The site on this target, an oxidoreductase from Opitutae, poses a problem of mixed chemistry. Leucines, methionines and a phenylalanine lie among arginines and acidic side chains, so a binder has to cover nonpolar surface while accommodating charges of both signs. The starting design is a minibinder of 63 residues. All structures and binding effects described here come from computation, and none is a measurement.

Target sequence: MKILITGASSGIGAATAVHFAEQGWQVTIAGRDRERLEGVYTSLRGSGHELVCGDILDWAEDPKSMPQFGALNAMVWSAGCCRLAAGMLLRAPLLERTLKTNLVAPMVVTSHLYRTKQLVDGARVVWLGSQSAHDAGEGFSMYAASKGGLSAAARVLAKEFSQRKVALHCVEPATVNTPMTKALIEDFPELPKKLDHKIIEVDEVVSEVARLISSSIRP

Starting binder sequence: RRWRNGRTAVAFSMDRDDLREIVRDLREENGFNAEIERVEEGGETFFFVYIDDDDVSTILPRR

In silico complex, binder last:
């Protein structure tokens, strides 16, 4: 079984890569930061794993520039960014970069892998959305727009991709205990408090992702 | 903890260059003492823009 994981240099992506390697999958990890990817790569149990250092925005602009990943049984799109600004400080370039990273890239790259059959029939695709798509606080307008769009797109594309039995899920976790959350919590205290959400652990998200991918119709 | 003594975060990014135009506009158009601060957490780098609390009421709706 072969899986591609974007945003694999840290956080949910890195933990997901470790999990699937432990389950005997061939894991391809992708991201921008070669040193951090190499750290994750050396931690993967088993053999046959691959590392792809590349910019997802370049892939979004020109999908043919992507390396050939081969026949993928699964993909996890964990690559993303969080850009926050007070609403009166919004600028088109900042919003556009946020949308390109969090919305355009997963849509375009997934579409390309589907069309070129790099996602095999019956493949499982998970996009990392966010509960912030629905209930984010002040300063989160760009992030919420990008994650809301991602969830909406997944609902449509899940129907279309079912023609080849390719499942597409957009997971919408609550606030996750990551370095980014820790950096934000002192300056954006509404994050844990306003939403009646608790901060959940990375492993909880990995378990849900693994359930969606590994719950194949084998029985 | 990062400082909160008299200053408020009004923008955040994982990339310093995202914040340069915001800082420039706050300084040039509003006359605020806006600063980018680098924060390291869990081996990752993040950036915030701060302004003085006294200036916040002119940007954010509050008392």
């Amino acid at each position: 079984m072969k899986i591609l994981i974007t945003g694999a240099s840290s956080g949910i992506g890195a933990a997901t890569a470790v999990h699937f390697a432990e389950q005997g999958w061939q894991v391809t990890i992708a991201g921008r930061d070669r040193e951090r990817l190499e750290g994750v790569y050396t931690s993967l149990r088993g053999s046959g794993h691959e590392l792809v250092c590349g910019d997802i925005l370049d892939w979004a602009e020109d999908p043919k520039s992507m390396p050939q990943f081969g026949a993928l049984n699964a993909m996890v799109w964990s690559a993303g960014c969080c850009r926050l600004a007070a609403g009166m400080l919004l600028r088109a370039p900042l919003l556009e970069r946020t949308l390109k990273t969090n919305l355009v890239a997963p849509m375009v790259v997934t579409s390309h892998l589907y069309r070129t059959k790099q996602l095999v029939d019956g493949a499982r695709v998970v996009w990392l959305g966010s509960q912030s798509a629905h209930d984010a606080g002040e300063g989160f307008s760009m992030y919420a727009a990008s994650k809301g769009g991602l969830s909406a797109a997944a609902r449509v594309l899940a129907k279309e991709f079912s023609q080849r039995k390719v499942a597409l899920h957009c997971v919408e976790p609550a606030t996750v205990n990551t370095p980014m959350t820790k950096a934000l919590i002192e300056d954006f205290p509404e994050l844990p408090k306003k939403l009646d959400h608790k901060i959940i652990e990375v492993d909880e998200v990995v378990s849900e992702v693994a359930r969606l991918i590994s719950s194949s119709i084998r029985p | 903890r990062r400082w909160r003594n008299g200053r408020t975060a009004v923008a955040f990014s994982m990339d310093r260059d995202d914040l340069r135009e915001i800082v420039r506009d706050l300084r040039e158009e509003n006359g605020f003492n806006a600063e980018i601060e680098r924060v390291e957490e869990g081996g990752e780098t993040f950036f915030f823009v701060y302004i003085d609390d006294d200036d916040v009421s002119t940007i954010l709706p509050r008392r």

In the starting model, the binder's first strand forms backbone hydrogen bonds with a target loop at Leu84 and Ala86. Its third strand lies against the target helix that includes Met180 and Leu184, and its first helix faces the target's Arg83, Arg91 and Arg97. Every edit is made in the binder, and each mutant is built on the best design so far.

## Mutant 1: position 14

In terms of binding the target, arginine in place of Met14 presumably makes the binder superior to the starting design. The methionine, in a loop after the first strand, only grazes the target's Cys82 and Met180, and the arginine grazes Met180 alone. Elsewhere, the binder's Glu21 gains a salt bridge with the target's Arg91, its Glu41 gains contact with Ala183, and its Asp25 stops packing against Arg91. Any benefit seems indirect, since the arginine's own contacts do not explain it. Arg14 is carried forward.

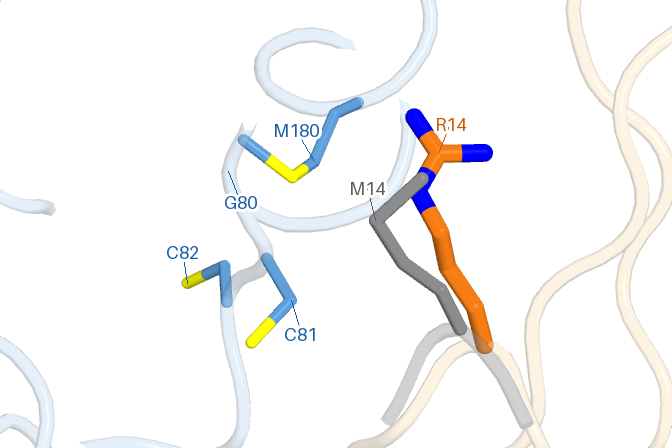
Arginine (orange) in place of Met14 (gray), with the target's Gly80, Cys81, Cys82 and Met180 in blue. Each close-up shows one of several predicted models, with close polar atoms joined by dashes; only those that persist from model to model count as bonds in the text.

## Mutant 2: positions 14, 41 and 42

With phenylalanine in place of Arg14, tryptophan in place of Glu41 and leucine in place of Gly42, the binder is predicted to underperform the best design so far by a wide margin. Each new side chain adds contact: Phe14 with the target's Met180, Leu42 with Pro179, and Trp41, on the second strand, with Glu186 as well as its existing neighbours. However, the binder's Ala9 loses the target's Asp187, and its Phe12 loses Phe188. The added bulk may shift the first strand, or the loop may need glycine's flexibility. None of the edits is kept.

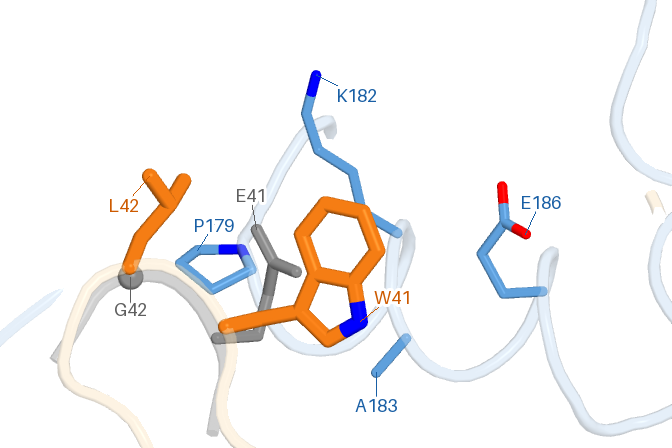
Tryptophan in place of Glu41 and leucine in place of Gly42, with the target's Pro179, Lys182, Ala183 and Glu186.

## Mutant 3: positions 2, 26 and 41

The computed verdict on tyrosine in place of Arg2, arginine in place of Leu26 and aspartate in place of Glu41 is greatly reduced binding. No reliable placement on the target emerges, so only the old contacts can be read. Arg2 forms a salt bridge with the target's Glu186, Leu26 in the first helix rests on Leu89, and Glu41 lies along Pro179, Lys182 and Ala183. Losing a charge pair, putting a charge against a leucine and shortening a side chain could each contribute. All three edits are dropped.

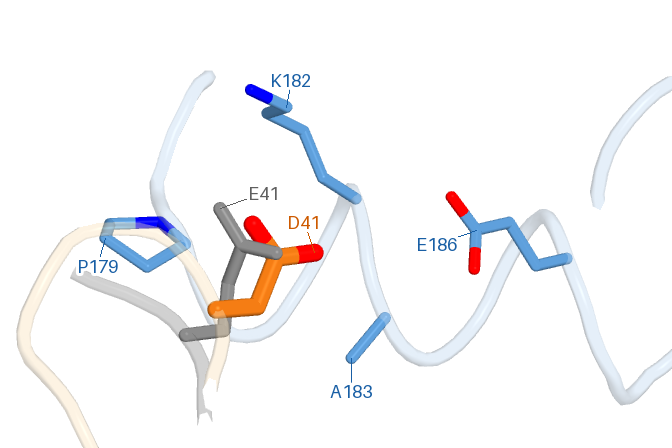
Aspartate in place of Glu41, with the target's Pro179, Lys182, Ala183 and Glu186.

## Mutant 4: positions 12, 48 and 50

Assuming the binder acquires tyrosine in place of Phe12, isoleucine in place of Phe48 and histidine in place of Tyr50, the complex is expected to be much less stable. On the first strand, Tyr12 retains all the contacts of the phenylalanine, though it brings a hydroxyl into nonpolar surroundings. On the third, Ile48 keeps the target's Asp187 but loses Leu184 and Phe188, and His50 gives up the hydrogen bond to Asp187. Thinner hydrophobic packing is a plausible cause, but the edits cannot be separated, and none is kept.

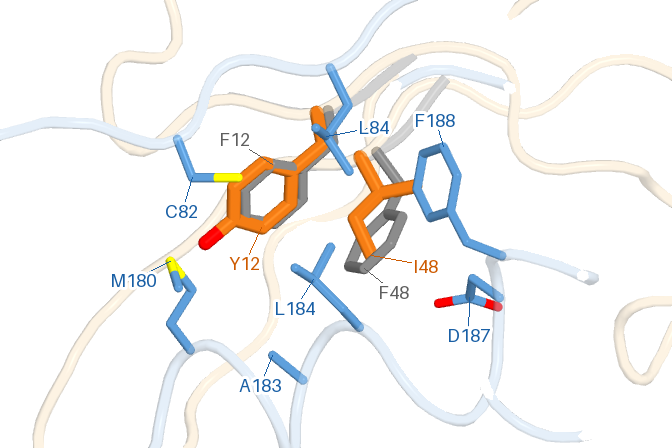
Tyrosine in place of Phe12 and isoleucine in place of Phe48, with target residues including Leu84, Met180, Leu184 and Phe188.

## Mutant 5: positions 22 and 41

For binding the target, phenylalanine in place of Ile22 with glutamine in place of Glu41 presumably makes the binder inferior to the best design so far. Ile22, in the first helix, only brushes the target's Ala85, Leu89, Arg91 and Leu94, whereas the ring presses against all four. Gln41 has the same neighbours as the glutamate. The target's Arg91 trades its salt bridge with the binder's Glu21 for one with Glu29, which may mean that the ring nudges the helix. Both edits are dropped.

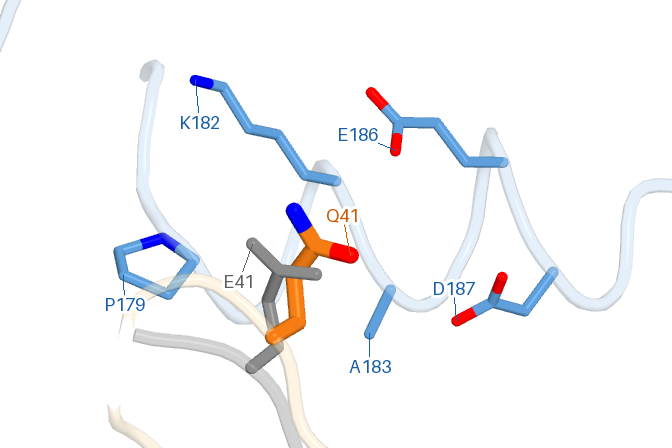
Glutamine in place of Glu41, with the target's Pro179, Lys182, Ala183, Glu186 and Asp187.

## Mutant 6: positions 2, 18 and 46

Assessed with tyrosine in place of Arg2, glutamine in place of Asp18 and glutamine in place of Phe46, the modelled binder falls far short of the best design so far. Again the complex has no dependable arrangement. Before the edits, Arg2 pairs with the target's Glu186, Asp18 in the first helix bridges Arg83 and Arg97, and Phe46 on the third strand covers Pro179, Met180 and Ala183. Glutamine offers neither the acid's charge nor the ring's nonpolar face, so several anchors may be lost at once. Nothing is carried forward.

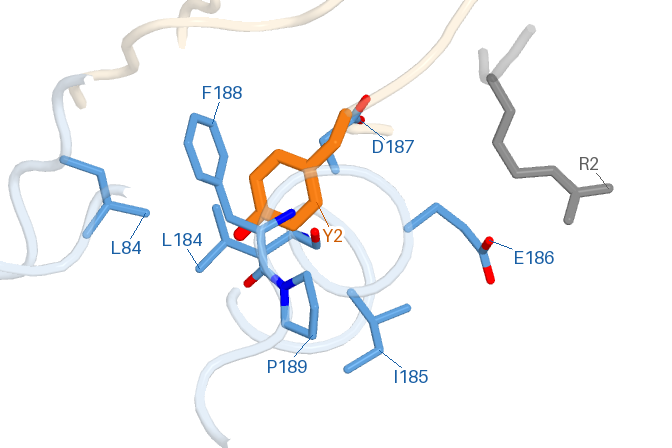
Tyrosine in place of Arg2, laid onto the earlier design's pose, with target residues including Glu186, Asp187 and Phe188.

## Mutant 7: positions 60 and 62

The predicted verdict on tryptophan in place of Leu60 and asparagine in place of Arg62 is improved binding. Both sit in the binder's C-terminal loop. Leu60 makes only glancing contact with the target's Ala86 and Met88, while the broad indole ring settles against Ala86, Glu138 and Phe188. Position 62 has no lasting contact with either side chain. The tryptophan's extra coverage is the likelier explanation, although it is not tested alone. Both edits are carried forward.

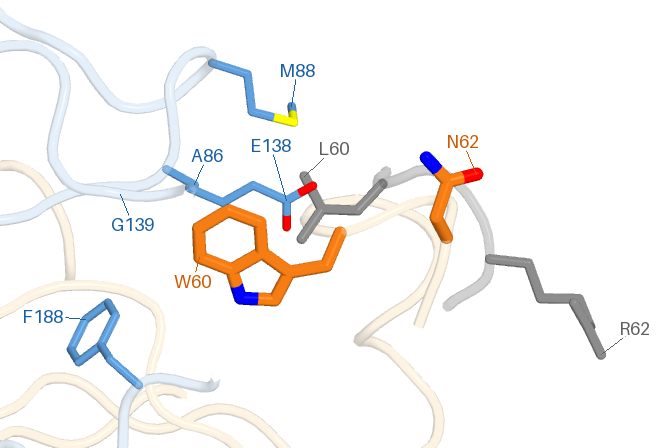
Tryptophan in place of Leu60 and asparagine in place of Arg62, with the target's Ala86, Met88, Glu138, Gly139 and Phe188.

## Mutant 8: position 50

If the binder acquires phenylalanine in place of Tyr50, the complex is expected to be about as stable as before. Removing the hydroxyl ends the hydrogen bond to the target's Asp187, but the ring still rests on that residue. The bond appears to add little, perhaps because water can serve the carboxylate equally well. Tyr50 stays.

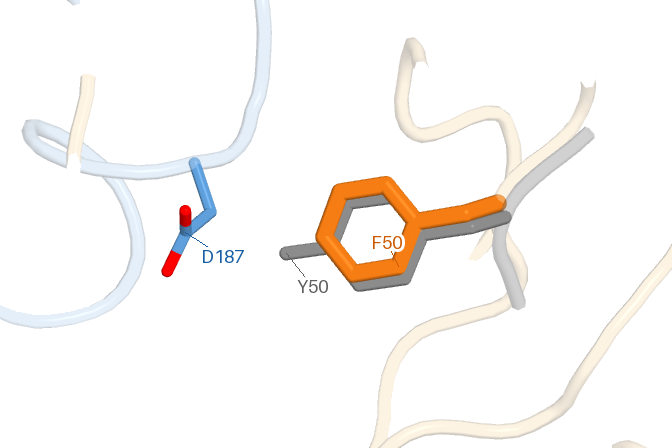
Phenylalanine in place of Tyr50, with the target's Asp187.

## Mutant 9: positions 21, 30 and 56

In terms of binding, arginine in place of Glu21, methionine in place of Asn30 and alanine in place of Val56 presumably make the binder superior to the best design so far. In the first helix, Met30 reaches the target's Met88, where the asparagine has no regular partner. Glu21 by now only skims the target's Arg91, and Arg21 puts a like charge beside it, while the binder's Glu29 gains a salt bridge with Arg91. Position 56, in the second helix, makes no persistent contact before or after. The methionine pairing and the new bridge may outweigh the repulsion, though no edit is isolated. All three are carried forward.

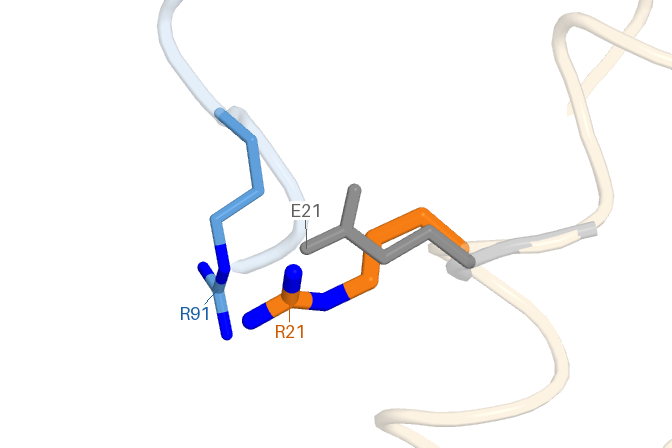
Arginine in place of Glu21, with the target's Arg91.

## Mutant 10: position 59

With valine in place of Ile59, the binder is predicted to perform like the best design so far. Both branched side chains pack against the target's Met88 from the second helix, so isoleucine's extra carbon seems dispensable. The binder's Arg21 also comes to rest against the target's Arg91, without evident benefit. Ile59 stays.

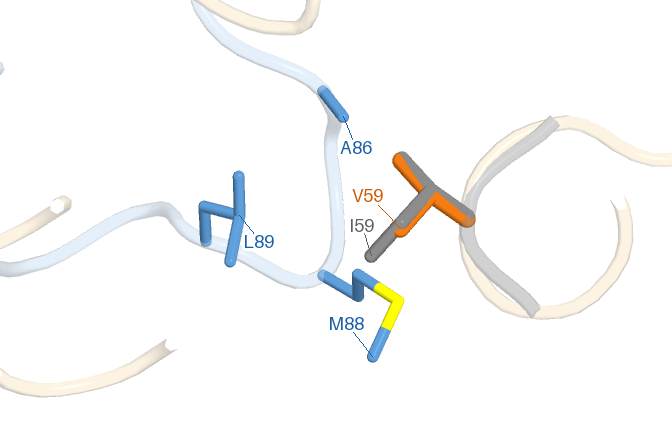
Valine in place of Ile59, with the target's Ala86, Met88 and Leu89.

## Mutant 11: positions 41 and 59

The computed verdict on glutamine in place of Glu41 and valine in place of Ile59 is essentially unchanged binding. Val59 again holds the target's Met88, and Gln41 keeps Pro179, Lys182 and Ala183. Since the valine alone makes little difference, position 41 apparently does not need its charge. This points to Phe22 as the likelier liability in mutant 5, although the background differs. Neither edit is kept.

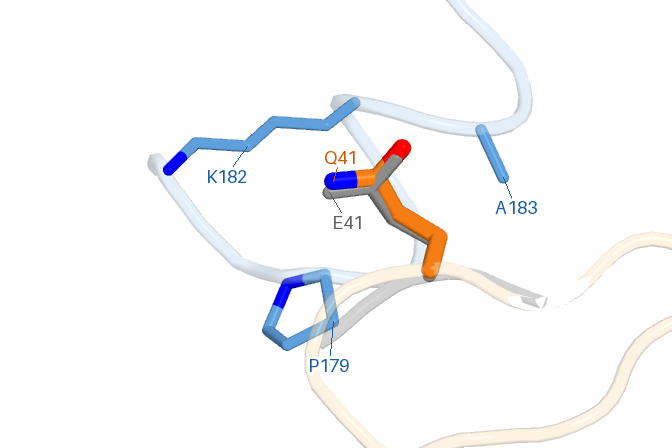
Glutamine in place of Glu41, with the target's Pro179, Lys182 and Ala183.

## Mutant 12: position 4

Assuming the binder acquires lysine in place of Arg4, the modelled complex remains about as stable as before. The arginine, in the N-terminal loop, forms a salt bridge with the target's Asp187, whereas the lysine finds no consistent partner. At the other end of the chain, Pro61 gains contact with the target's Glu138. A bridge from a presumably mobile loop may be worth little. Arg4 stays.

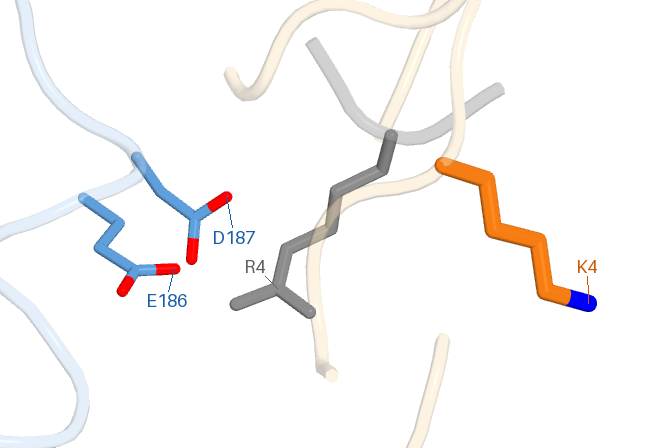
Lysine in place of Arg4, with the target's Glu186 and Asp187.

## Mutant 13: positions 9 and 13

For binding the target, lysine in place of Ala9 with tryptophan in place of Ser13 presumably makes the binder far inferior to the best design so far. Both lie on the first strand. Lys9 keeps the alanine's contacts with the target's Asp187 and Phe188 and adds a salt bridge to Asp187. Trp13 covers Cys81, Cys82 and Arg83, where the serine hardly makes contact. Yet the binder's Phe12 and Phe48 both lose the target's Phe188, and its Asp18 stops packing on Arg83. The larger side chains may wedge the interface apart. Both are dropped.

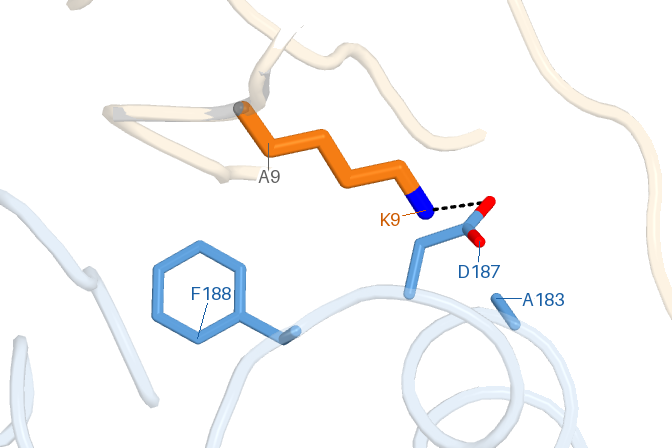
Lysine in place of Ala9, with the target's Ala183, Asp187 and Phe188.

## Mutant 14: positions 1 and 48

Assessed with tyrosine in place of Arg1 and arginine in place of Phe48, the binder is predicted to underperform the best design so far by a large margin. Tyr1 loses the arginine's salt bridge with the target's Glu186. Arg48 forms bridges with Glu186 and Asp187 and a hydrogen bond to the backbone of Ala183, but abandons Leu184 and Phe188. The binder's Arg63 also loses its bridge to the target's Glu138. Isoleucine at 48 misses the same two nonpolar partners in mutant 4, suggesting that polar bonds are poor compensation for that packing. Neither edit is kept.

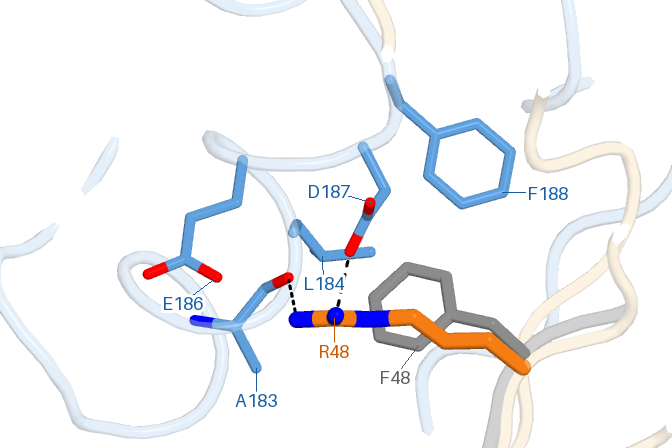
Arginine in place of Phe48, with the target's Ala183, Leu184, Glu186, Asp187 and Phe188.

## Mutant 15: positions 15, 41 and 58

The predicted verdict on glutamate in place of Asp15, glutamine in place of Glu41 and lysine in place of Thr58 is no real change in binding. From its loop, the longer Glu15 reaches the target's Arg32, forming a salt bridge that the aspartate lacks. Gln41 retains its usual neighbours, and Lys58 in the second helix only brushes the target's Met88, as the threonine does. The new bridge may do little more than repay the cost of displacing water. The edits are dropped.

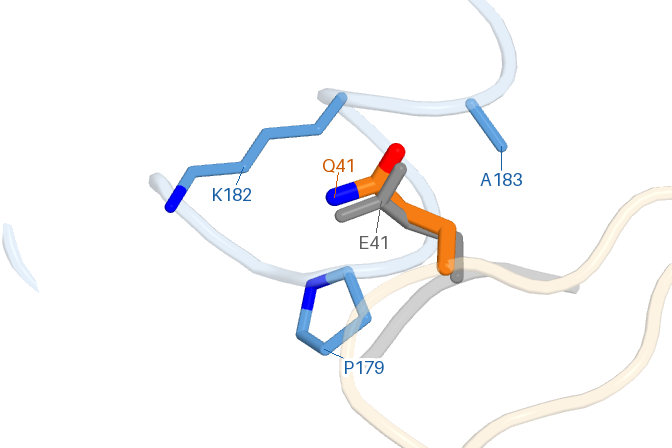
Glutamine in place of Glu41, with the target's Pro179, Lys182 and Ala183.

## Mutant 16: position 21

If the binder acquires leucine in place of Arg21, the complex is expected to be roughly as stable as before. The leucine removes the like charge beside the target's Arg91 and makes no steady contact of its own. The repulsion therefore seems mild, and the gain in mutant 9 probably does not require arginine here. Arg21 stays.

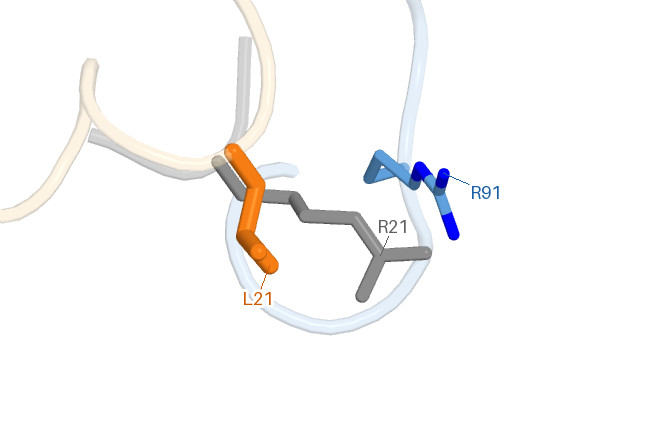
Leucine in place of Arg21, with the target's Arg91.

## Mutant 17: positions 12 and 60

In terms of binding, valine in place of Phe12 and methionine in place of Trp60 presumably make the binder much inferior to the best design so far. Val12 preserves the backbone hydrogen bond with the target's Leu84 but no longer reaches Cys82 or Met180. Met60 keeps the tryptophan's partners and adds Pro189. The binder's Phe48 loses the target's Phe188 and its Arg63 loses Glu138, while its Glu44 gains polar bonds to Ser10 and Arg36. An underfilled pocket at position 12 is a reasonable inference, though losing the indole may also matter. Both edits are dropped.

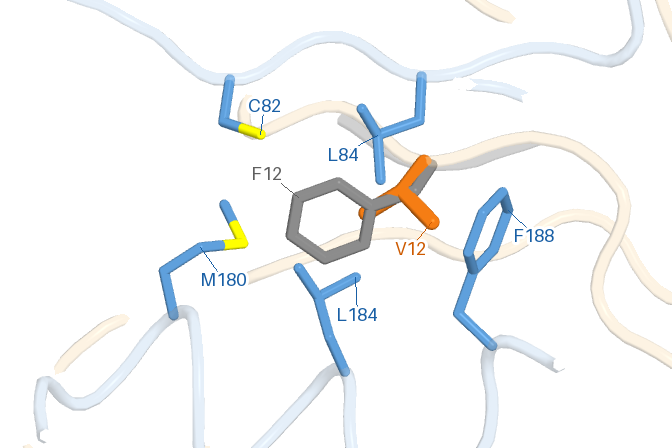
Valine in place of Phe12, with the target's Cys82, Leu84, Met180, Leu184 and Phe188.

## Mutant 18: positions 12, 41 and 50

With leucine in place of Phe12, aspartate in place of Glu41 and phenylalanine in place of Tyr50, the modelled binder performs far below the best design so far. Leu12 keeps the target's Leu84 and Leu184 but loses Cys82, Met180 and Phe188, and the binder's Phe48 loses Leu184. The shorter Asp41 touches only the target's Lys182, and Phe50 again lacks the hydrogen bond to Asp187. Because Phe50 alone makes little difference, suspicion falls on the reduced packing at 12, at 41 or at both. None is kept.

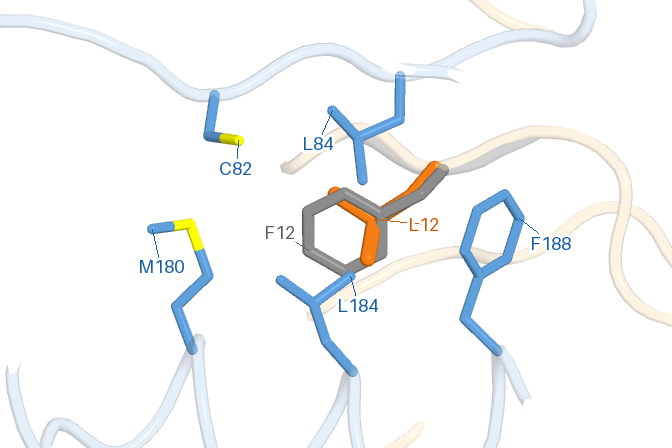
Leucine in place of Phe12, with the target's Cys82, Leu84, Met180, Leu184 and Phe188.

## The resulting design

The best design overall is mutant 9, which differs from the start by Arg14, Arg21, Met30, Ala56, Trp60 and Asn62. Its predicted binding is far better than that of the starting design, and its interface is modelled with confidence.

Final binder sequence: RRWRNGRTAVAFSRDRDDLRRIVRDLREEMGFNAEIERVEEGGETFFFVYIDDDDASTIWPNR

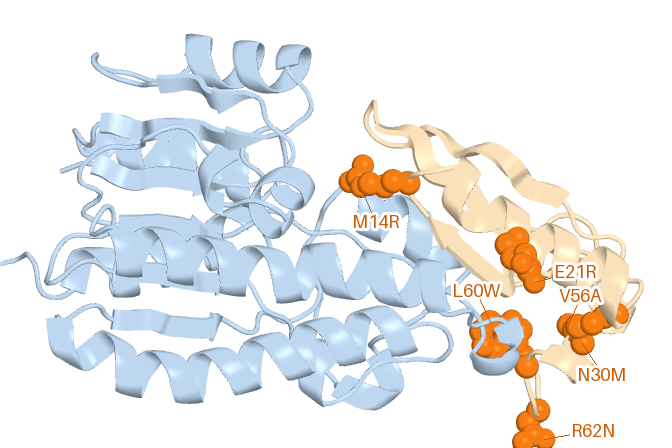
The whole final complex, with the target in pale blue, the binder in pale orange and the side chains that differ from the start as orange spheres.

## What this target wants

The predictions favor a binder whose first strand pairs with the target's backbone at Leu84 and Ala86, and whose phenylalanines at 12, 46 and 48 cover the surface around the target's Met180, Leu184 and Phe188. Every mutant that replaces one of these rings fares much worse, though always with other edits present. The predictions also favor tryptophan at 60 against the target's Ala86 and Phe188, and nonpolar side chains at 26, 30 and 59 against its Leu89 and Met88.

Around this core, the favored design has Arg14, Asp18 facing the target's Arg83 and Arg97, and acids at 25 and 29 facing Arg91. Position 41 accepts glutamate or glutamine, 50 tyrosine or phenylalanine, and 59 isoleucine or valine. Peripheral charge pairs, such as those from positions 4 and 15, seem to matter little.

The predictions argue against shrinking the core rings, trading them for polar groups, or adding bulk at 9 and 13, at 22, or at 41 and 42. New contacts seem to help most when they leave the existing packing on the target's Leu184 and Phe188 intact.